Substitutions in a minibinder for 8-oxo-dGTP diphosphatase

Target, 8-oxo-dGTP diphosphatase: MISKTKIQNFNKKFDVVSVFIEHEGKILLMHRQDHKPQGNTWAMLAGKVDKGDKDLIDALVREVKEEIGLMIKKEDCRYFDGYYSRYPEFDYIYHVYHLLLKEKPVINLNLKEHKDMKWITPKDALKLNLIPDEDKCIKWFYNID

Starting binder: GAKEKKKALKEILKKAKKIAKELEKLLKKVKKETKDVKHMRQSVGNFKKVTLPHVKKVIREDSSEDDIDDAYDDVEETILIFLAYIQELQ

Backbone model:
């Protein structure tokens, strides 16, 4: 279950950072390796905040570098919102950032977790086999439907 | 060591297989084919056809401790996902 508003008795165990990396009206989506959990689905670049991260934006910078080899500037990232997620055994907050790029970046995809990537409009992204709730995040950010 | 990590991986994989079987039984009873139900079926299918063989290969081969740890984390995450699906269907 994902919610824009805080869930009662929320017991946060960790944070996840994610980012809409946008260039000329298209966003970058990541295609999960077949053997990974939720394998063969598409999602935004995202990752769990580790104990060594100073804050959410440091975690995002680390994840973007690890997954696509791109060094991003903290001041270029806009925090959009945090969504409350509840699983039977734990809760977490899914944080959404936006990074609008003026030039198309050179990407070095980390093949350990993802097998492919795609630049796609938000509307066409909704037609992909997305990880659960990713369609809601795209619709909320881009005001679709 | 690697031997002990493989033993733990074998045990958690056994748990995942049992939970996947339970989820599959619940999915067979679902009459209305929503987008969420289709995704759950795809997830169980992917586990059986791709994830399970991959983890068995990690167990069978002379895999690094990092590869064994990664497989363990993947199976653990799969269990959590499938338990959430079971709860949603009940």

All structures and binding changes here are computed predictions, not experimental observations.

1. True or false: compared with the template (the best binder so far), D74L + E77G changes binding very little. Prediction: False; binding deteriorates sharply. In the template's helix 3, Asp74 forms a salt bridge with the target's Lys36, and both Asp74 and Glu77 rest against its Pro37. The mutant has no reliable pose. Leucine cannot pair with lysine, and glycine offers no side chain and tends to weaken helices, so either could be responsible.

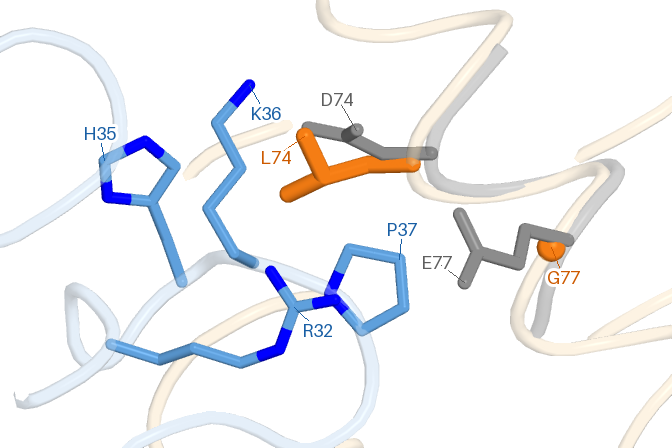
D74L + E77G laid onto the template's pose, with old side chains gray, new ones orange and target residues, including Lys36 and Pro37, blue. Only one of the repeated predictions is pictured each time, with dashes for its possible hydrogen bonds; only those that persist from model to model count as bonds in the text.

2. Is E77Q + I81V bad news for binding? Prediction: Yes, very bad news. Binder Glu77 and Ile81, a turn apart, cover the target's Pro37 and Gln38. One substitution removes a charge and the other a methylene group, yet these modest changes together leave no dependable pose.

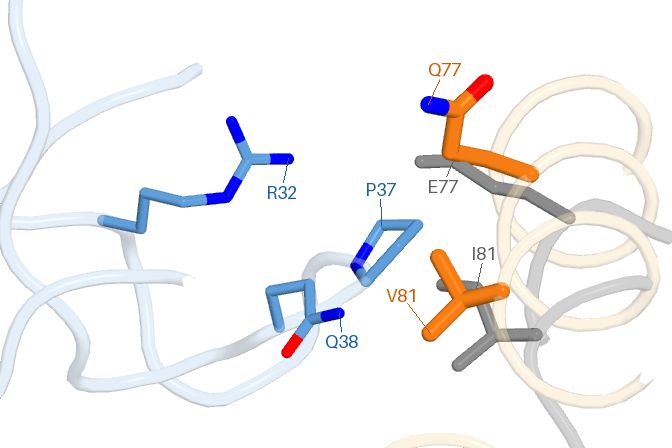
E77Q + I81V near the target's Arg32, Pro37 and Gln38.

3. What is the effect of L80I on binding? Prediction: Neutral. Leu80 in binder helix 3 lies against the target's Phe90. Isoleucine keeps that contact and adds the target's Tyr87, while binder Leu83 reaches its Pro88. The two similar hydrophobic side chains seem interchangeable, and the template stays.

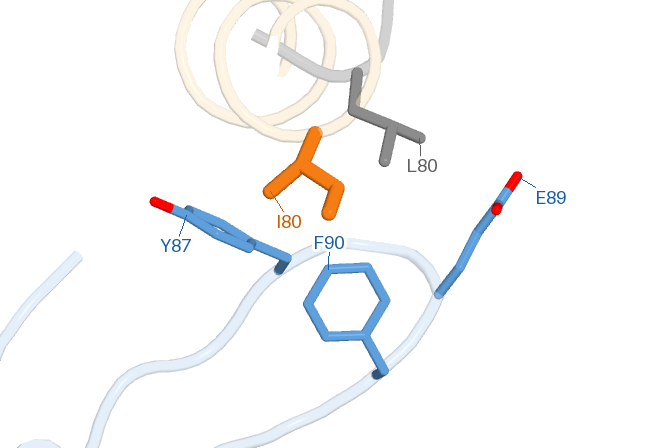
L80I beside the target's Tyr87, Glu89 and Phe90.

4. Would the D74A + E77D mutant outcompete the template for the target? Prediction: No, it would plausibly lose by a wide margin. No convincing pose emerges. Alanine gives up the salt bridge to the target's Lys36, while aspartate keeps the charge at binder position 77 but may be too short to reach the target's Pro37.

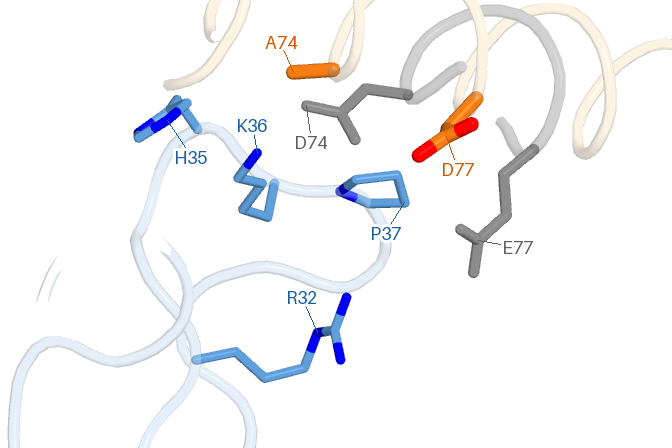
D74A + E77D near the target's His35, Lys36 and Pro37.

5. Does H39R + V50F leave binding intact? Prediction: Yes, and it improves it. Both sit in binder helix 2. His39 hydrogen-bonds to the target's Gln38 and leans on its Pro132, whereas Arg39 only grazes its Asn129, Leu130 and Pro132. Binder Lys35 also loses its salt bridge to target Asp135. Phe50, like valine, meets the target's Asp34 and His35. Its ring may cover them better, though neither substitution is tested alone. This mutant becomes the template.

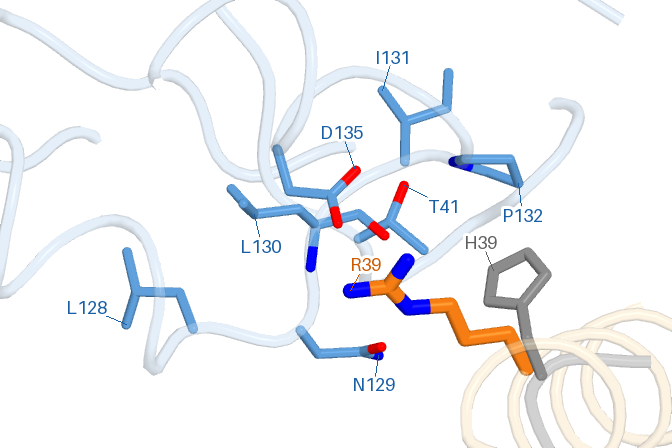
H39R near the target's Asn129, Leu130 and Pro132.

6. True or false: A84L would cost the binder some of its binding. Prediction: False; binding is retained at about the same level. Ala84 in binder helix 3 nestles against the target's Tyr87 and Pro88, while leucine just brushes Pro88. The extra bulk appears tolerated but unused, so the template keeps alanine.

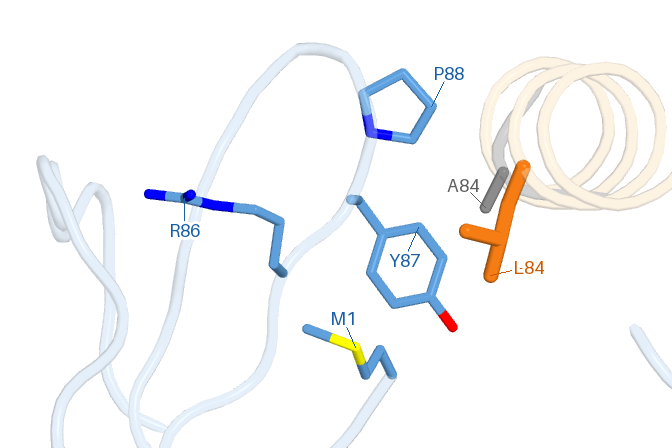
A84L beside the target's Tyr87 and Pro88.

7. True or false: G1S + K35E + L80E changes binding very little. Prediction: False; binding improves. Binder positions 1 and 35 have no lasting target contact before or after. Leu80 touches the target's Glu89 and Phe90, but Glu80 spans Tyr87 through Phe90 and hydrogen-bonds to the backbone of Glu89, despite their like charges. Binder Asp73 gains a salt bridge to target Lys48, and binder Glu76 pairs with target Lys13 and meets Phe90. Glu80 is the likeliest contributor, although it is not isolated. All three substitutions enter the template.

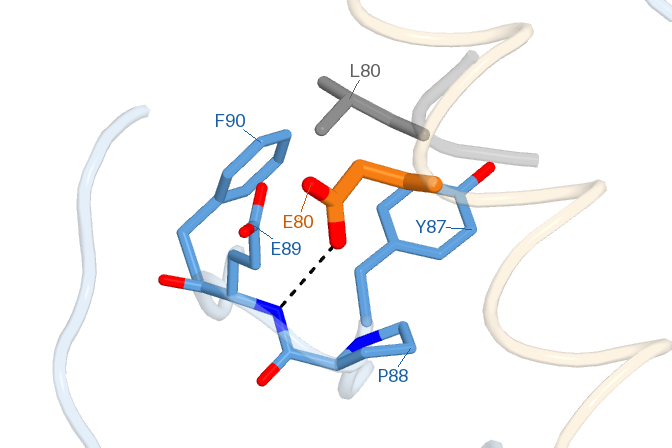
L80E alongside the target's Tyr87, Pro88, Glu89 and Phe90.

8. Is A8E + N46Q + E88K bad news for binding? Prediction: Yes, binding falls steeply. In binder helix 2, Asn46 skims the target's Asp34 and Gly39, and the longer Gln46 settles on Gly39. Binder positions 8 and 88 stay off the target. Yet three salt bridges vanish: binder Lys15, Asp67 and Asp73 release target Glu89, Lys112 and Lys48, respectively. The damage seems to extend well beyond the substituted sites.

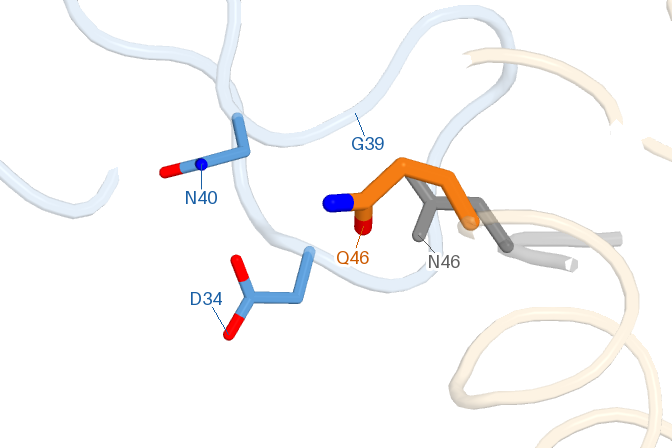
N46Q near the target's Asp34, Gly39 and Asn40.

9. What is the effect of T51D on binding, in brief? Prediction: Strongly negative. Thr51 in binder helix 2 hydrogen-bonds to the backbone of the target's His35, and with aspartate the binder finds no trustworthy pose. Threonine's hydroxyl can donate a hydrogen bond, which a charged aspartate cannot. The new charge may also be unwelcome near the target's Asp34.

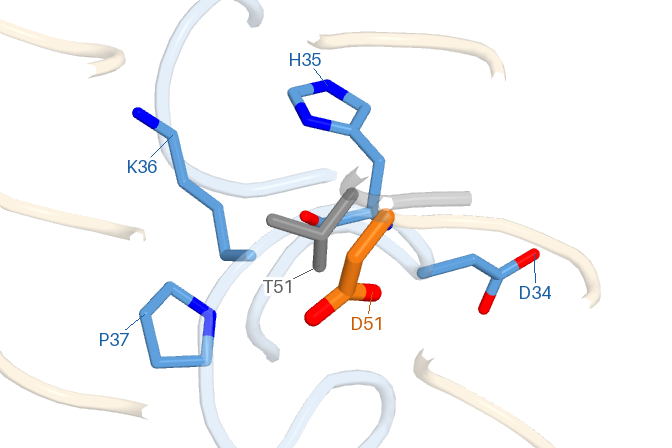
T51D beside the target's Asp34, His35, Lys36 and Pro37.

10. Would the I19M + E88K mutant outcompete the template? Prediction: No, it would plausibly fall far behind. Neither binder position steadily touches the target. Binder Arg39 gains contact with target Pro132, and binder Asn46 a hydrogen bond to the backbone of target Lys36, but salt bridges to the target's Glu89, Lys48 and Lys13 disappear. E88K also occurs in mutant 8, which casts suspicion on this charge reversal without proving it responsible.

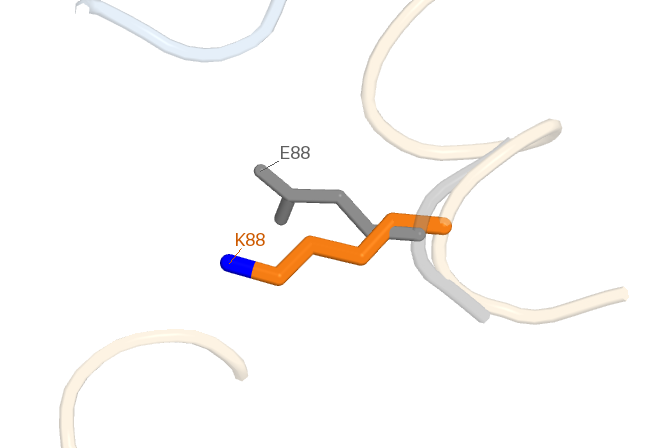
E88K, with the template laid onto the mutant's pose and no target residue close enough to draw.

11. Does N46Q alone leave binding intact? Prediction: No, it impairs binding. Binder Gln46 replaces asparagine's light touch on the target's Asp34 and Gly39 with a hydrogen bond to the Asp34 backbone. The contacts do not explain the decline. It is milder than in mutant 8, suggesting that A8E or E88K added harm there.

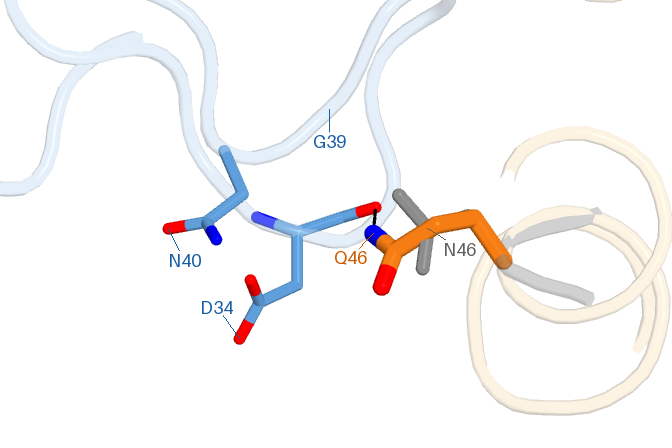
N46Q with the target's Asp34, Gly39 and Asn40.

12. True or false: F50L + L83Y would cost the binder some of its binding. Prediction: True; much binding is lost. In the template, Phe50 covers the target's Asp34 and His35, and Leu83 lies on its Pro88 and Glu89. The mutant has no well-defined pose. Tyrosine may crowd the latter loop, or leucine may fit the former poorly, although the smaller valine at binder position 50 did support a pose.

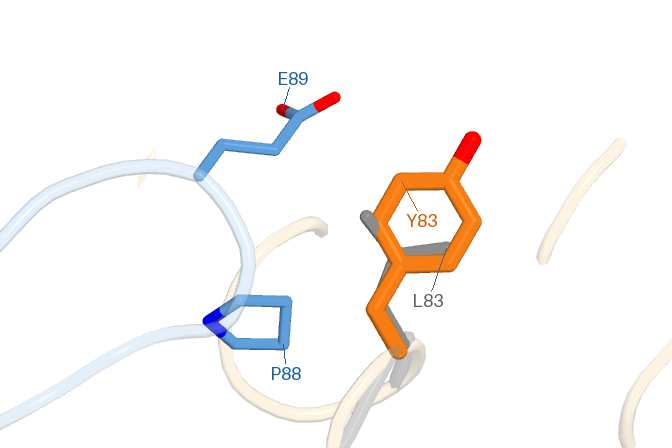
L83Y laid onto the template's pose, beside the target's Pro88 and Glu89.

13. True or false: I79V changes binding very little. Prediction: False; binding improves. In binder helix 3, isoleucine and valine alike make only glancing contact with the target's Glu89, so the contacts offer no explanation. The smaller side chain might let the helix settle differently. Val79 is carried into the template.

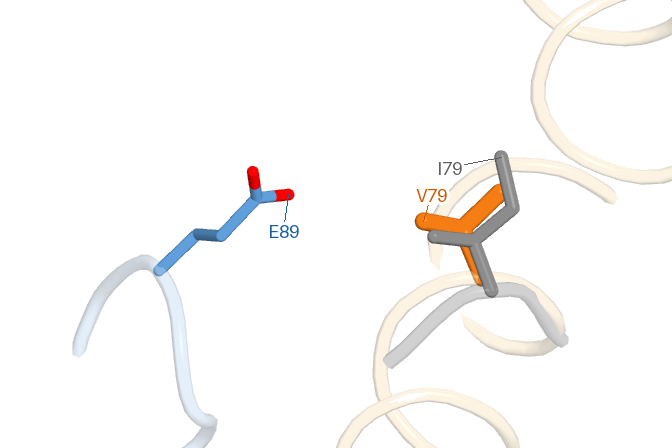
I79V near the target's Glu89.

14. Is D67K + A84D bad news for binding? Prediction: Yes, the loss is large. Binder Asp67 forms a salt bridge with the target's Lys112, whereas Lys67, now matching its charge, makes no lasting contact. Binder Asp84 still touches the target's Pro88, but sets a charge against a nonpolar ring. Both changes are plausible liabilities.

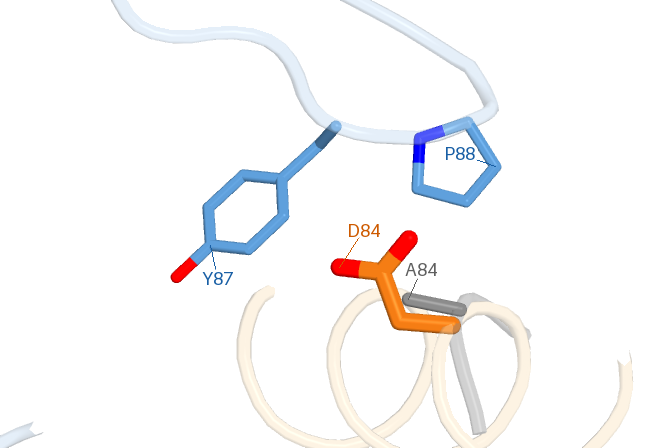
A84D beside the target's Tyr87 and Pro88.

15. What is the effect of K15N + A84M on binding, in brief? Prediction: Strongly negative. Lys15 in binder helix 1 pairs with the target's Glu89, a salt bridge that short, neutral asparagine cannot make. Met84 adds the target's Tyr87 to alanine's Pro88 contact, but binder Leu83 loses target Glu89 and binder Gln87 loses target Pro88. Leucine was tolerated at position 84, so the missing lysine may matter more, though methionine could also displace its neighbors.

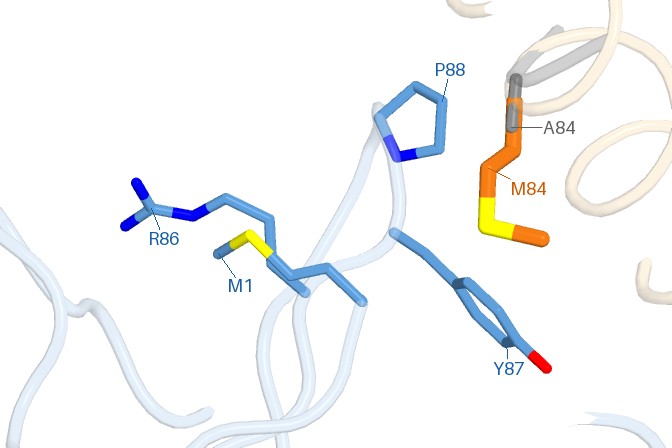
A84M near the target's Arg86, Tyr87 and Pro88.

16. Would the E76I + E77D + I81L mutant outcompete the template? Prediction: No, it would plausibly lose heavily. The template's Glu76 pairs with the target's Lys13 and touches its Phe90, while Glu77 and Ile81 rest on its Pro37 and Gln38. Removing the first side chain's charge, shortening the second and reshaping the third leaves no credible pose, and their effects cannot be separated.

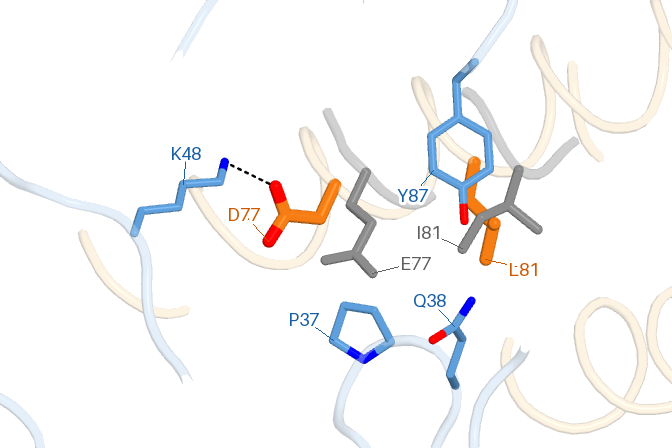
E77D + I81L near the target's Pro37, Gln38, Lys48 and Tyr87.

17. Does E80F leave binding intact? Prediction: No, it impairs binding severely. Binder Phe80 keeps contact with the target's Glu89 and Phe90 but loses its Tyr87, Pro88 and the backbone hydrogen bond. Salt bridges from binder Lys15 to target Glu89 and binder Asp73 to target Lys48 also go. Relieving like-charge pairings, here and between binder Asp70 and target Glu113, does not compensate. The site appears to prefer a slender hydrogen-bonding side chain to a bulky ring.

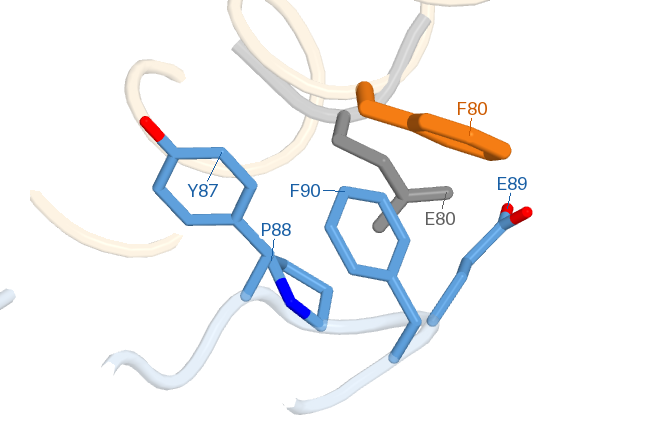
E80F alongside the target's Tyr87, Pro88, Glu89 and Phe90.

18. True or false: T78R + I81L would cost the binder some of its binding. Prediction: True, and the cost is large. Binder Thr78 just grazes the target's Pro37, and binder Ile81 lies against its Gln38. The mutant lacks a reliable pose. Arginine may be too large here, but every mutant replacing Ile81 has lost its pose, so isoleucine's shape may matter too.

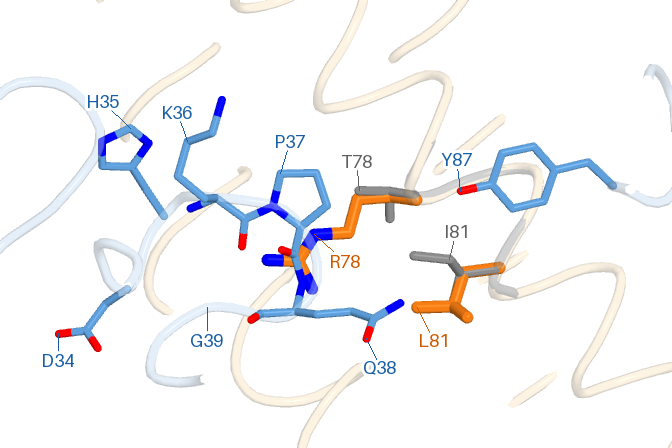
T78R + I81L laid onto the template's pose, near the target's Pro37 and Gln38.

19. True or false: D70Y + D74E + E77D changes binding very little. Prediction: False; binding deteriorates. Binder Tyr70 trades aspartate's proximity to the target's negative Glu113 for contact with its Lys112. Binder Glu74 hydrogen-bonds to target His35 and still touches Lys36, but loses that salt bridge and the Pro37 contact. Binder Asp77 also leaves Pro37. The pose shifts, bringing binder Asp36 and Arg39 onto the target's Pro88 and breaking salt bridges to its Glu89, Lys48 and Lys13. Acid length, not just charge, may help position helix 3.

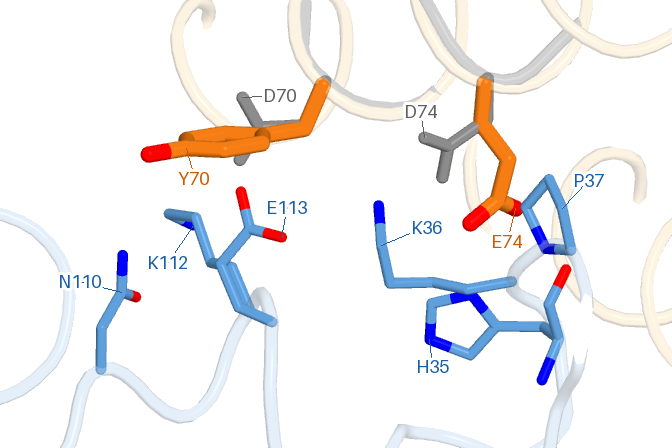
D70Y + D74E near the target's His35, Lys36, Lys112 and Glu113, with the template laid onto the mutant's pose.

The best design overall is mutant 13, carrying G1S + K35E + H39R + V50F + I79V + L80E. It has a confidently modelled interface and is predicted to bind far better than the starting binder.

Final binder: SAKEKKKALKEILKKAKKIAKELEKLLKKVKKETEDVKRMRQSVGNFKKFTLPHVKKVIREDSSEDDIDDAYDDVEETVEIFLAYIQELQ

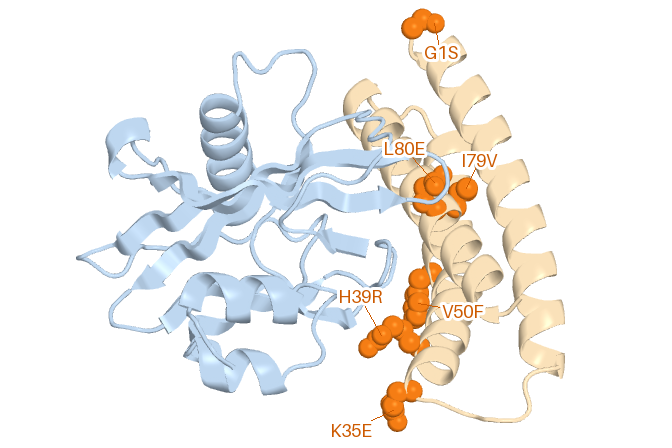
The final complex, with the target pale blue, the binder pale orange and side chains that differ from the start as orange spheres.

The predictions favor a binder that holds two target loops. Against the target's Asp34 to Gln38, they favor a hydroxyl at binder position 51, asparagine over glutamine at 46, and a short Asp74 paired with a longer Glu77, alongside Phe50, His54 and Ile81. Against the target's Tyr87 to Phe90, they favor a hydrogen-bonding glutamate at binder position 80, with valine at 79, Leu83 beside the loop and a nonpolar residue at 84, where alanine suffices.

Around these loops, the favored design matches charges: binder Asp67, Asp73, Asp74 and Glu76 meet target Lys112, Lys48, Lys36 and Lys13, and binder Lys15 meets target Glu89. The clearest things to avoid, each tested alone, are aspartate at binder position 51, phenylalanine at 80 and glutamine at 46. Removing the salt bridges, replacing Glu77 or Ile81, and reversing the charge of Glu88 also look unfavorable, though that evidence comes from combined substitutions.